Scientist: The target is the putative septation protein SpoVG from Clostridia: MQITDIKIRKVFDEGPMRAVVSITFDNQFAVHDIKVIYANERYFIVMPSRKNPDGTYRDIAHPINAEFRAALQDAVMAKYHEESEKAEPAPATI

The starting design is a 64-residue minibinder: SMEERILASLEERLSKGLVIYKKSAKRIAAMMDGDPTEMPAFLELYDELRSIKKKIDFYRKLLQ

Computed backbone of the complex, before any changes:
Amino acid sequence: MQITDIKIRKVFDEGPMRAVVSITFDNQFAVHDIKVIYANERYFIVMPSRKNPDGTYRDIAHPINAEFRAALQDAVMAKYHEESEKAEPAPATI
Amino acid sequence: SMEERILASLEERLSKGLVIYKKSAKRIAAMMDGDPTEMPAFLELYDELRSIKKKIDFYRKLLQ
């Protein structure tokens, strides 16, 4: 299963949510609403989730093993930093 | 003054909120396949602290 496209849909210049991302797999399947988060001096991605009737949340799509999760995060972060090089990054803290 | 008391209260709220924020940030950043339920609350907390910081900035400028 290969990542064939990554599109940065929105960029935010401050706060913990830094971007909204769409990923296409095998040029056939897309996942939307993946978020780039900056918190605790780290960048990481968060998969799209849905609110359950009991108020908890569950990911609607997610990598099921650590190797693929790491590859997915690395690919998204590379794309995010590539596209954000032209803008000054916002302060990470309040 | 009233304004000085408001500013002190806002500063206390920000200080306490930042402790909670930093702890939540550590939990979220450490999760590999964690429960996503904390993420909405974390984002809401950020927005609240940002609002408090803007009010602090307003009162500090007013009191100069």

Where do they meet?

Colleague: The binder's two helices and connecting loop lie against target strands carrying F44 and Y57, and reach target loops at P16 and I94. The structures and binding changes all come from a computer model's assessment of each interface, not from measurement. Each round makes one substitution in the parent, the best design so far.

Scientist: Binder T37 packs against target T56 and Y57 and hydrogen-bonds to the Y57 backbone. Relative to the parent, is T37V a tighter or a looser binder?

Colleague: Far looser, in the prediction, with no reliable bound arrangement. Valine is similar in size but lacks the hydroxyl, so that hydrogen bond probably matters.

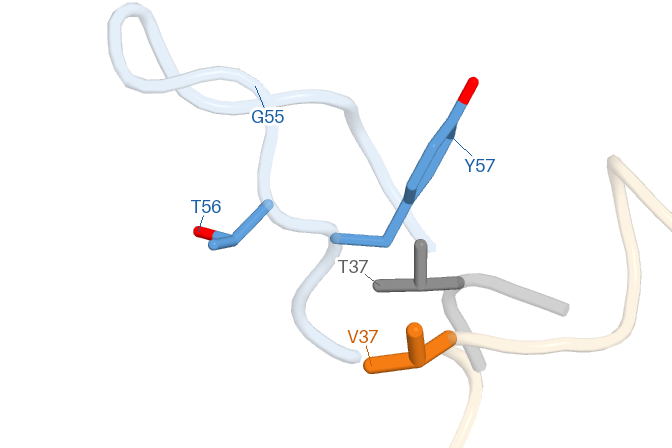
T37V beside target G55, T56 and Y57, with the old side chain gray, the new one orange and target residues blue. Throughout, dashed lines are the polar contacts of just the one model drawn; the text counts only contacts that most of the models share.

Scientist: Binder M39 rests against target I37. Tell me plainly whether M39A helps or harms binding.

Colleague: Neither, really, as modelled. Alanine contacts target V46 and binder L43 picks up target I37, while binder T37 loses its packing with target T56. The new contacts may offset the losses. The parent stays.

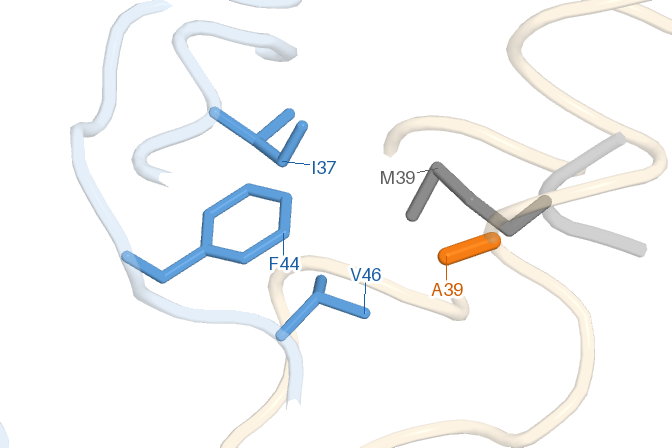
M39A with target I37, F44 and V46.

Scientist: Binder F42, in the second helix, lies against target P16 and A39. What does F42L do to the interaction?

Colleague: It is predicted to loosen it greatly, leaving no dependable placement. Leucine is still hydrophobic, but perhaps cannot span those two residues as the flat ring does.

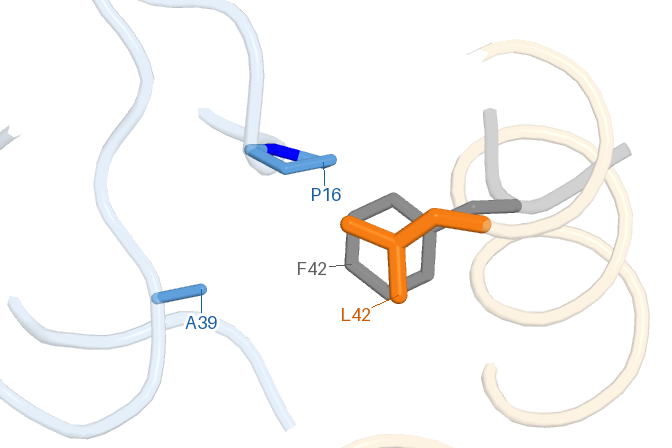
F42L with target P16 and A39.

Scientist: In the first helix, binder I28 contacts target F44. Does I28V disrupt the association?

Colleague: No, predicted association improves, and I28V joins the parent. Valine only grazes target A39 and F44, but binder M39 now packs against that phenylalanine. Trimming a methyl group may let neighbouring side chains settle better.

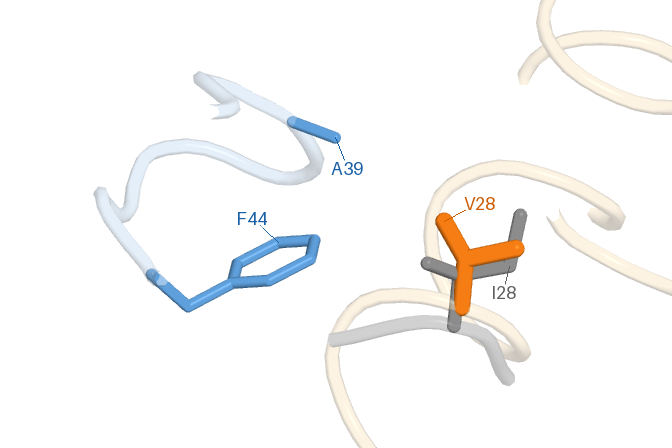
I28V with target A39 and F44.

Scientist: Binder L43 sits against target P16. Does L43A bind more tightly or more loosely than this parent?

Colleague: Much more loosely, by the model, which finds no convincing complex. Alanine is probably too short to cover the proline's nonpolar ring. Leucine stays.

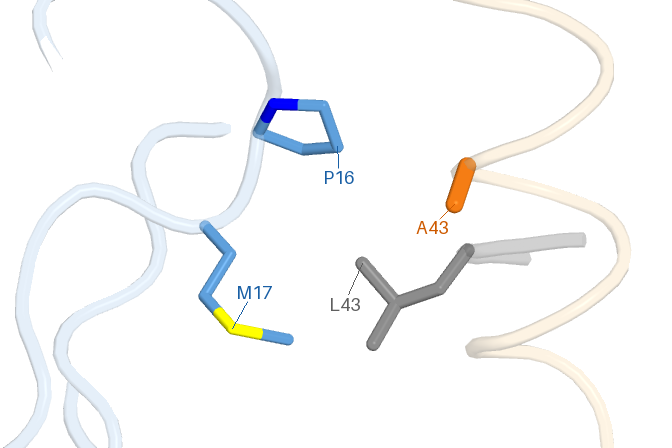
L43A with target P16 and M17.

Scientist: Binder A29 makes a backbone hydrogen bond to target R42 and nestles against target R42 and F44. Does A29R help or harm?

Colleague: It harms predicted binding severely, and the binder's placement becomes uncertain. Arginine could crowd this close approach, and it brings positive charge near the target's own arginine. Alanine is kept.

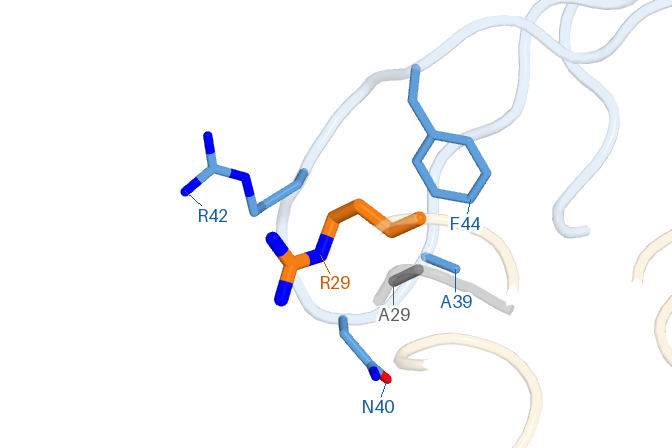
A29R with target A39, N40, R42 and F44.

Scientist: Back to binder F42, on target P16 and A39. Say what F42W does to the interaction.

Colleague: It loosens the modelled interaction sharply, with no trustworthy pose to inspect. Since both smaller leucine and larger tryptophan fare badly, the site seems to need phenylalanine's particular size and shape.

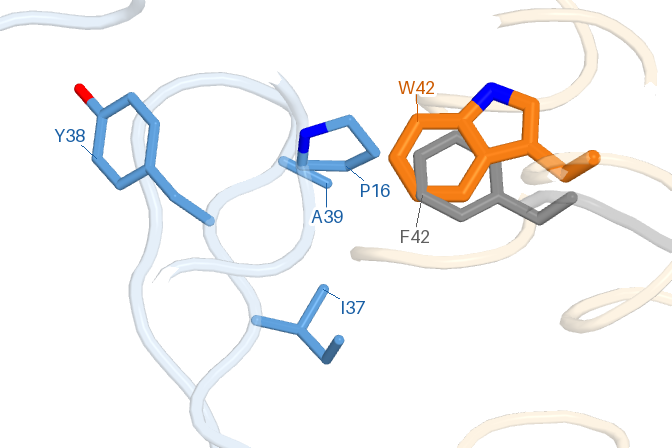
F42W with target P16, I37, Y38 and A39.

Scientist: Further along the second helix, binder L49 touches target I94. Does L49W disrupt association?

Colleague: Yes, it is expected to disrupt it badly. No clear binding mode emerges, so the cause is uncertain, but the bulky indole may not fit where two aliphatic side chains meet. The parent is unchanged.

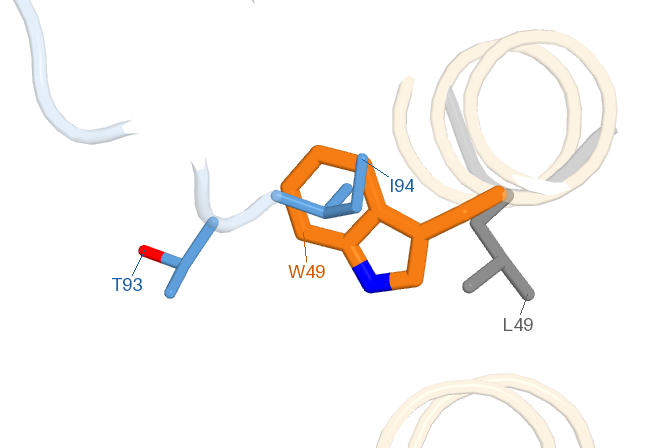
L49W laid onto the parent's pose, with target T93 and I94.

Scientist: In the binder's loop, D33 forms a salt bridge with target R69. Is D33Q tighter or looser?

Colleague: Neither; predicted affinity roughly matches the parent, which stays. Glutamine only brushes target D59 and R69, suggesting that the salt bridge contributes little overall.

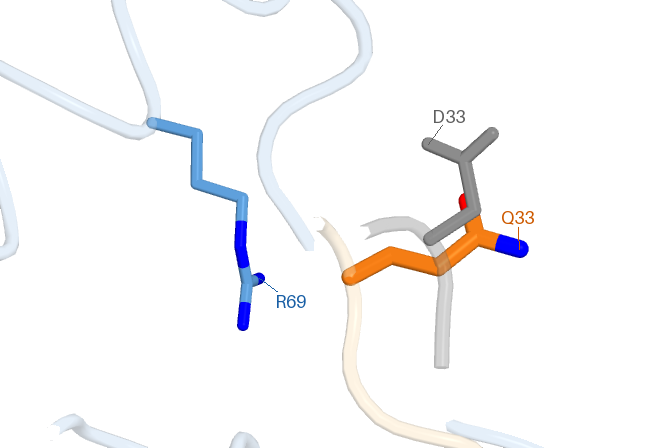
D33Q with target R69.

Scientist: Binder P40, in the second helix, leans on target Y57. Tell me whether P40N helps or harms.

Colleague: It helps predicted binding and is carried forward. Asparagine keeps the packing and adds a hydrogen bond to target S49, while binder E44 gains one to target Y57. Those bonds plausibly explain the gain, though removing proline may also relax the helix.

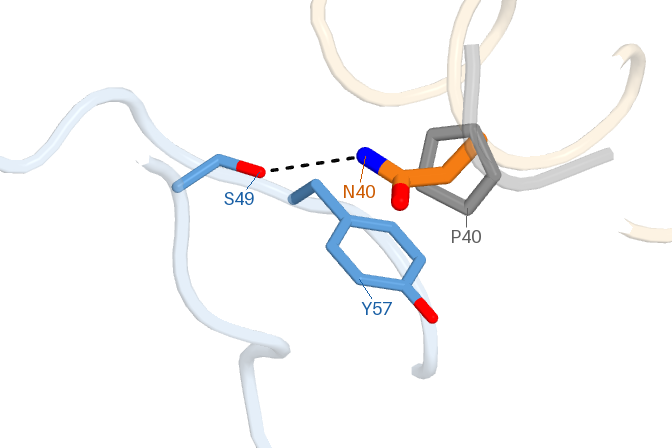
P40N with target S49 and Y57.

Scientist: Near the start of that helix, binder P36 lies along target Y57, R58 and D59. What does P36I do?

Colleague: It loosens the computed interaction, so proline stays. Isoleucine contacts target S49, Y57 and R58 but no longer D59, and binder T37 gains packing with target Y57. The longer side chain may sit awkwardly against the strand, although the contacts alone don't establish why.

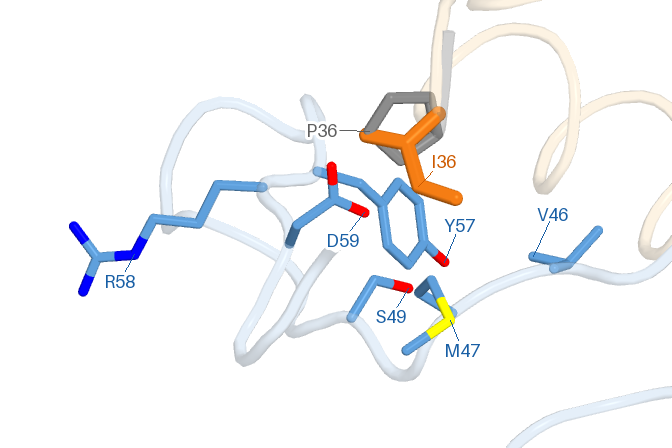
P36I with target V46, M47, S49, Y57, R58 and D59.

Scientist: Binder D33 still pairs with target R69. Does D33G disrupt the association?

Colleague: No, the model has it promoting association, and this becomes the parent. Glycine lightly touches target F44 and V46, while binder V28 and M32 both gain packing against target F44. Its backbone freedom probably lets the loop bring those hydrophobic neighbours closer.

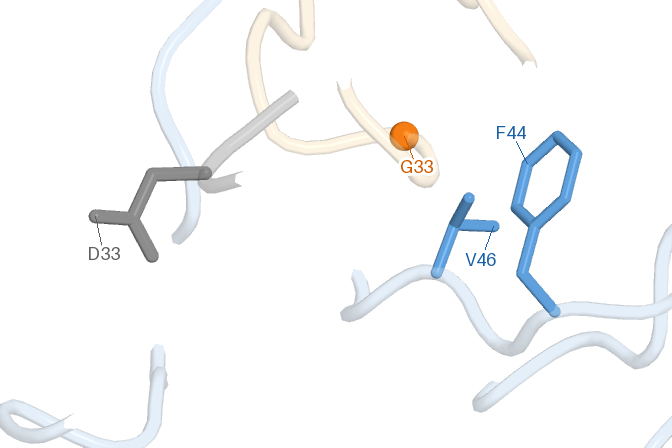
D33G with target F44 and V46, the old binder laid onto the new pose.

Scientist: In this parent, binder P36 still contacts target Y57, R58 and D59. Is P36V a tighter or a looser binder?

Colleague: Neither; computed affinity is about level, and proline is retained. Valine keeps target Y57 and R58, though binder V28 loses its packing with target F44. Valine also gives up target D59, so isoleucine's penalty may owe more to size than to that contact, with the caveat that their parents differ.

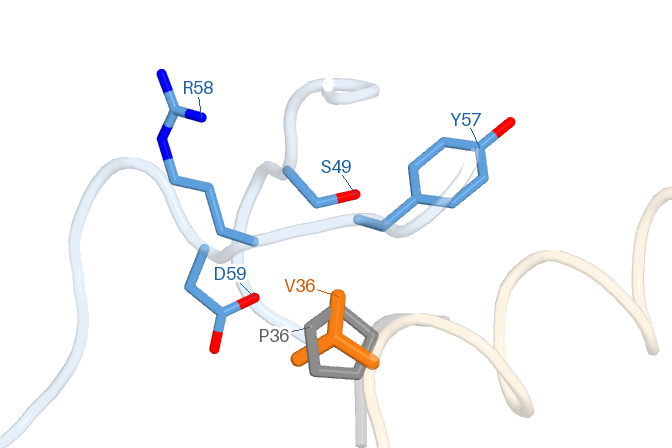
P36V with target S49, Y57, R58 and D59.

Scientist: Binder A30, in the first helix, just reaches target R42. Does A30E help or harm binding?

Colleague: Neither, really, in the prediction, so the parent stands. Glutamate makes the same glancing contact and no salt bridge. Nearby opposite charges need not pair.

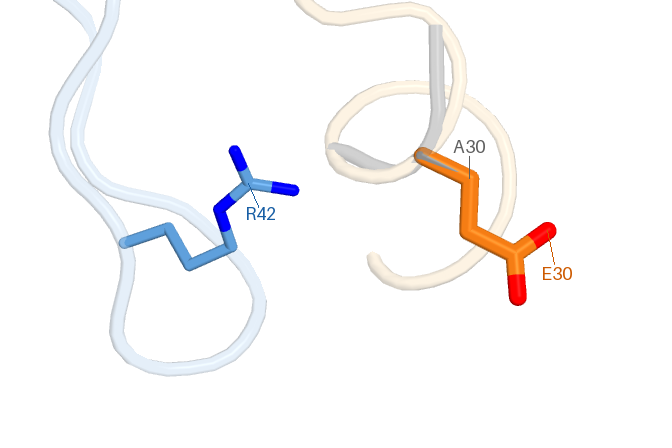
A30E with target R42.

Scientist: Binder G33 skims target F44 and V46. Say what G33N does to the interaction.

Colleague: It is predicted to loosen it, so glycine stays. Asparagine grazes target R69, and the backbone of binder M32 hydrogen-bonds to that arginine, but binder V28 and M32 lose their packing with target F44. That hydrophobic contact appears to be worth more than the polar one.

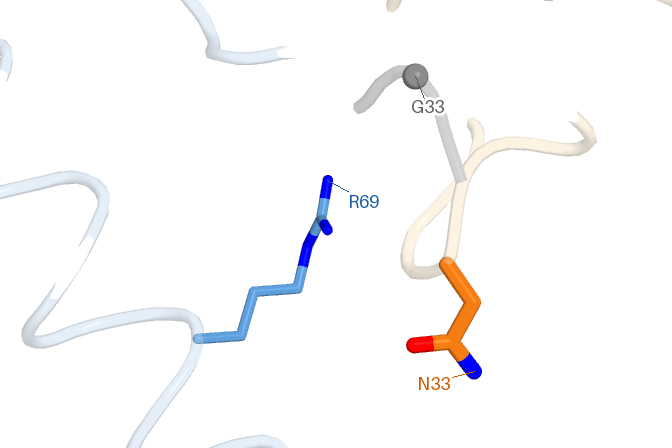
G33N with target R69, the old binder laid onto the new pose.

Scientist: Binder R50, in the second helix, makes a salt bridge with target E14. Does R50H disrupt association?

Colleague: No, modelled association is essentially unaffected, and the parent stays. Histidine hydrogen-bonds to the same glutamate, so either that bond suffices or the contact matters little.

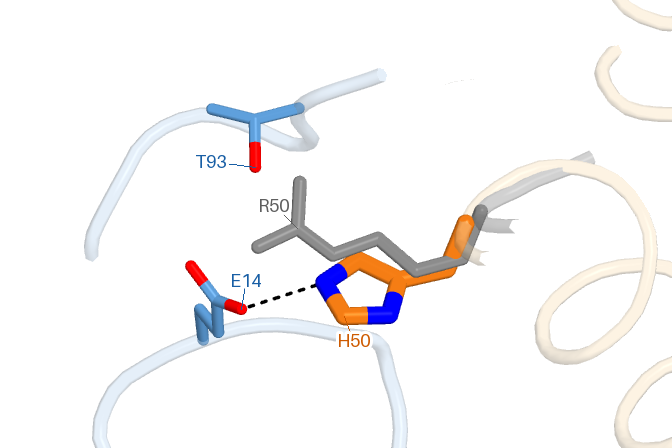
R50H with target E14 and T93.

Scientist: Binder Y46 packs against target G15, P16 and I94. Is Y46L tighter or looser than the parent?

Colleague: Far looser, as computed. Leucine keeps only target P16. Binder F42 also loses target A39, binder L43 loses target P16, and binder R50 loses its salt bridge. The tyrosine ring seems to bridge two target loops and seat this stretch of helix, and it stays.

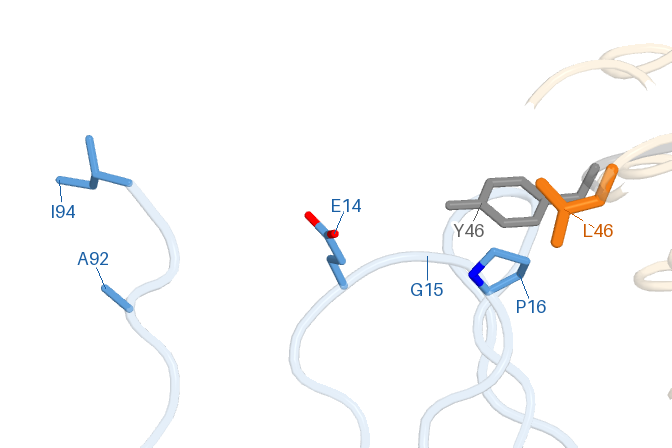
Y46L with target E14, G15, P16, A92 and I94.

Scientist: The parent's R50 pairs with target E14, and R50E reverses its charge. Does that help or harm?

Colleague: Neither, really; predicted binding holds, and the parent is kept. Glutamate has no consistent target contact. Together with the histidine result, that suggests the salt bridge is dispensable, perhaps because water competes for both partners.

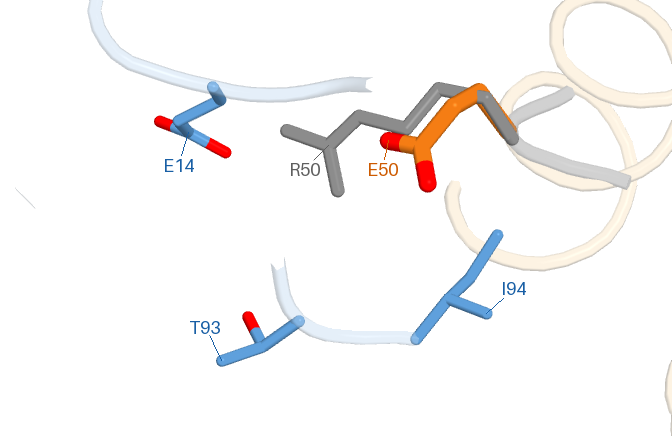
R50E with target E14, T93 and I94.

Scientist: Which design ranks highest overall?

Colleague: The I28V/D33G/P40N variant, predicted to bind far better than the start, with a confidently modelled interface: SMEERILASLEERLSKGLVIYKKSAKRVAAMMGGDPTEMNAFLELYDELRSIKKKIDFYRKLLQ

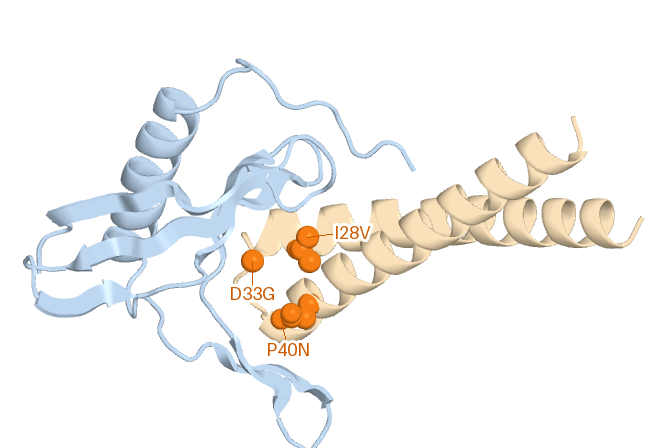
The final complex, with the target pale blue, the binder pale orange and side chains that differ from the start as orange spheres.

Scientist: So what does this target want from a binder?

Colleague: The predictions favor closely fitted hydrophobic side chains around target P16, A39 and I94. On the binder, that means phenylalanine at 42, leucines at 43 and 49, and tyrosine at 46. Around target Y57 and S49, they favor hydrogen bonds from binder T37 and N40, with binder E44 joining in and a compact proline or valine at 36. Near target F44, they favor small binder residues: valine at 28, alanine at 29 and glycine at 33, which seem to let binder M32 and M39 pack against the ring.

They argue against shrinking binder positions 42, 43 or 46, adding bulk such as arginine at 29, isoleucine at 36 or tryptophan at 42 or 49, and removing the hydroxyl at 37. Binder positions 30, 39 and 50 tolerate the substitutions tried. Salt bridges to target E14 and R69 appear to add little predicted affinity compared with snug packing and well-placed hydrogen bonds.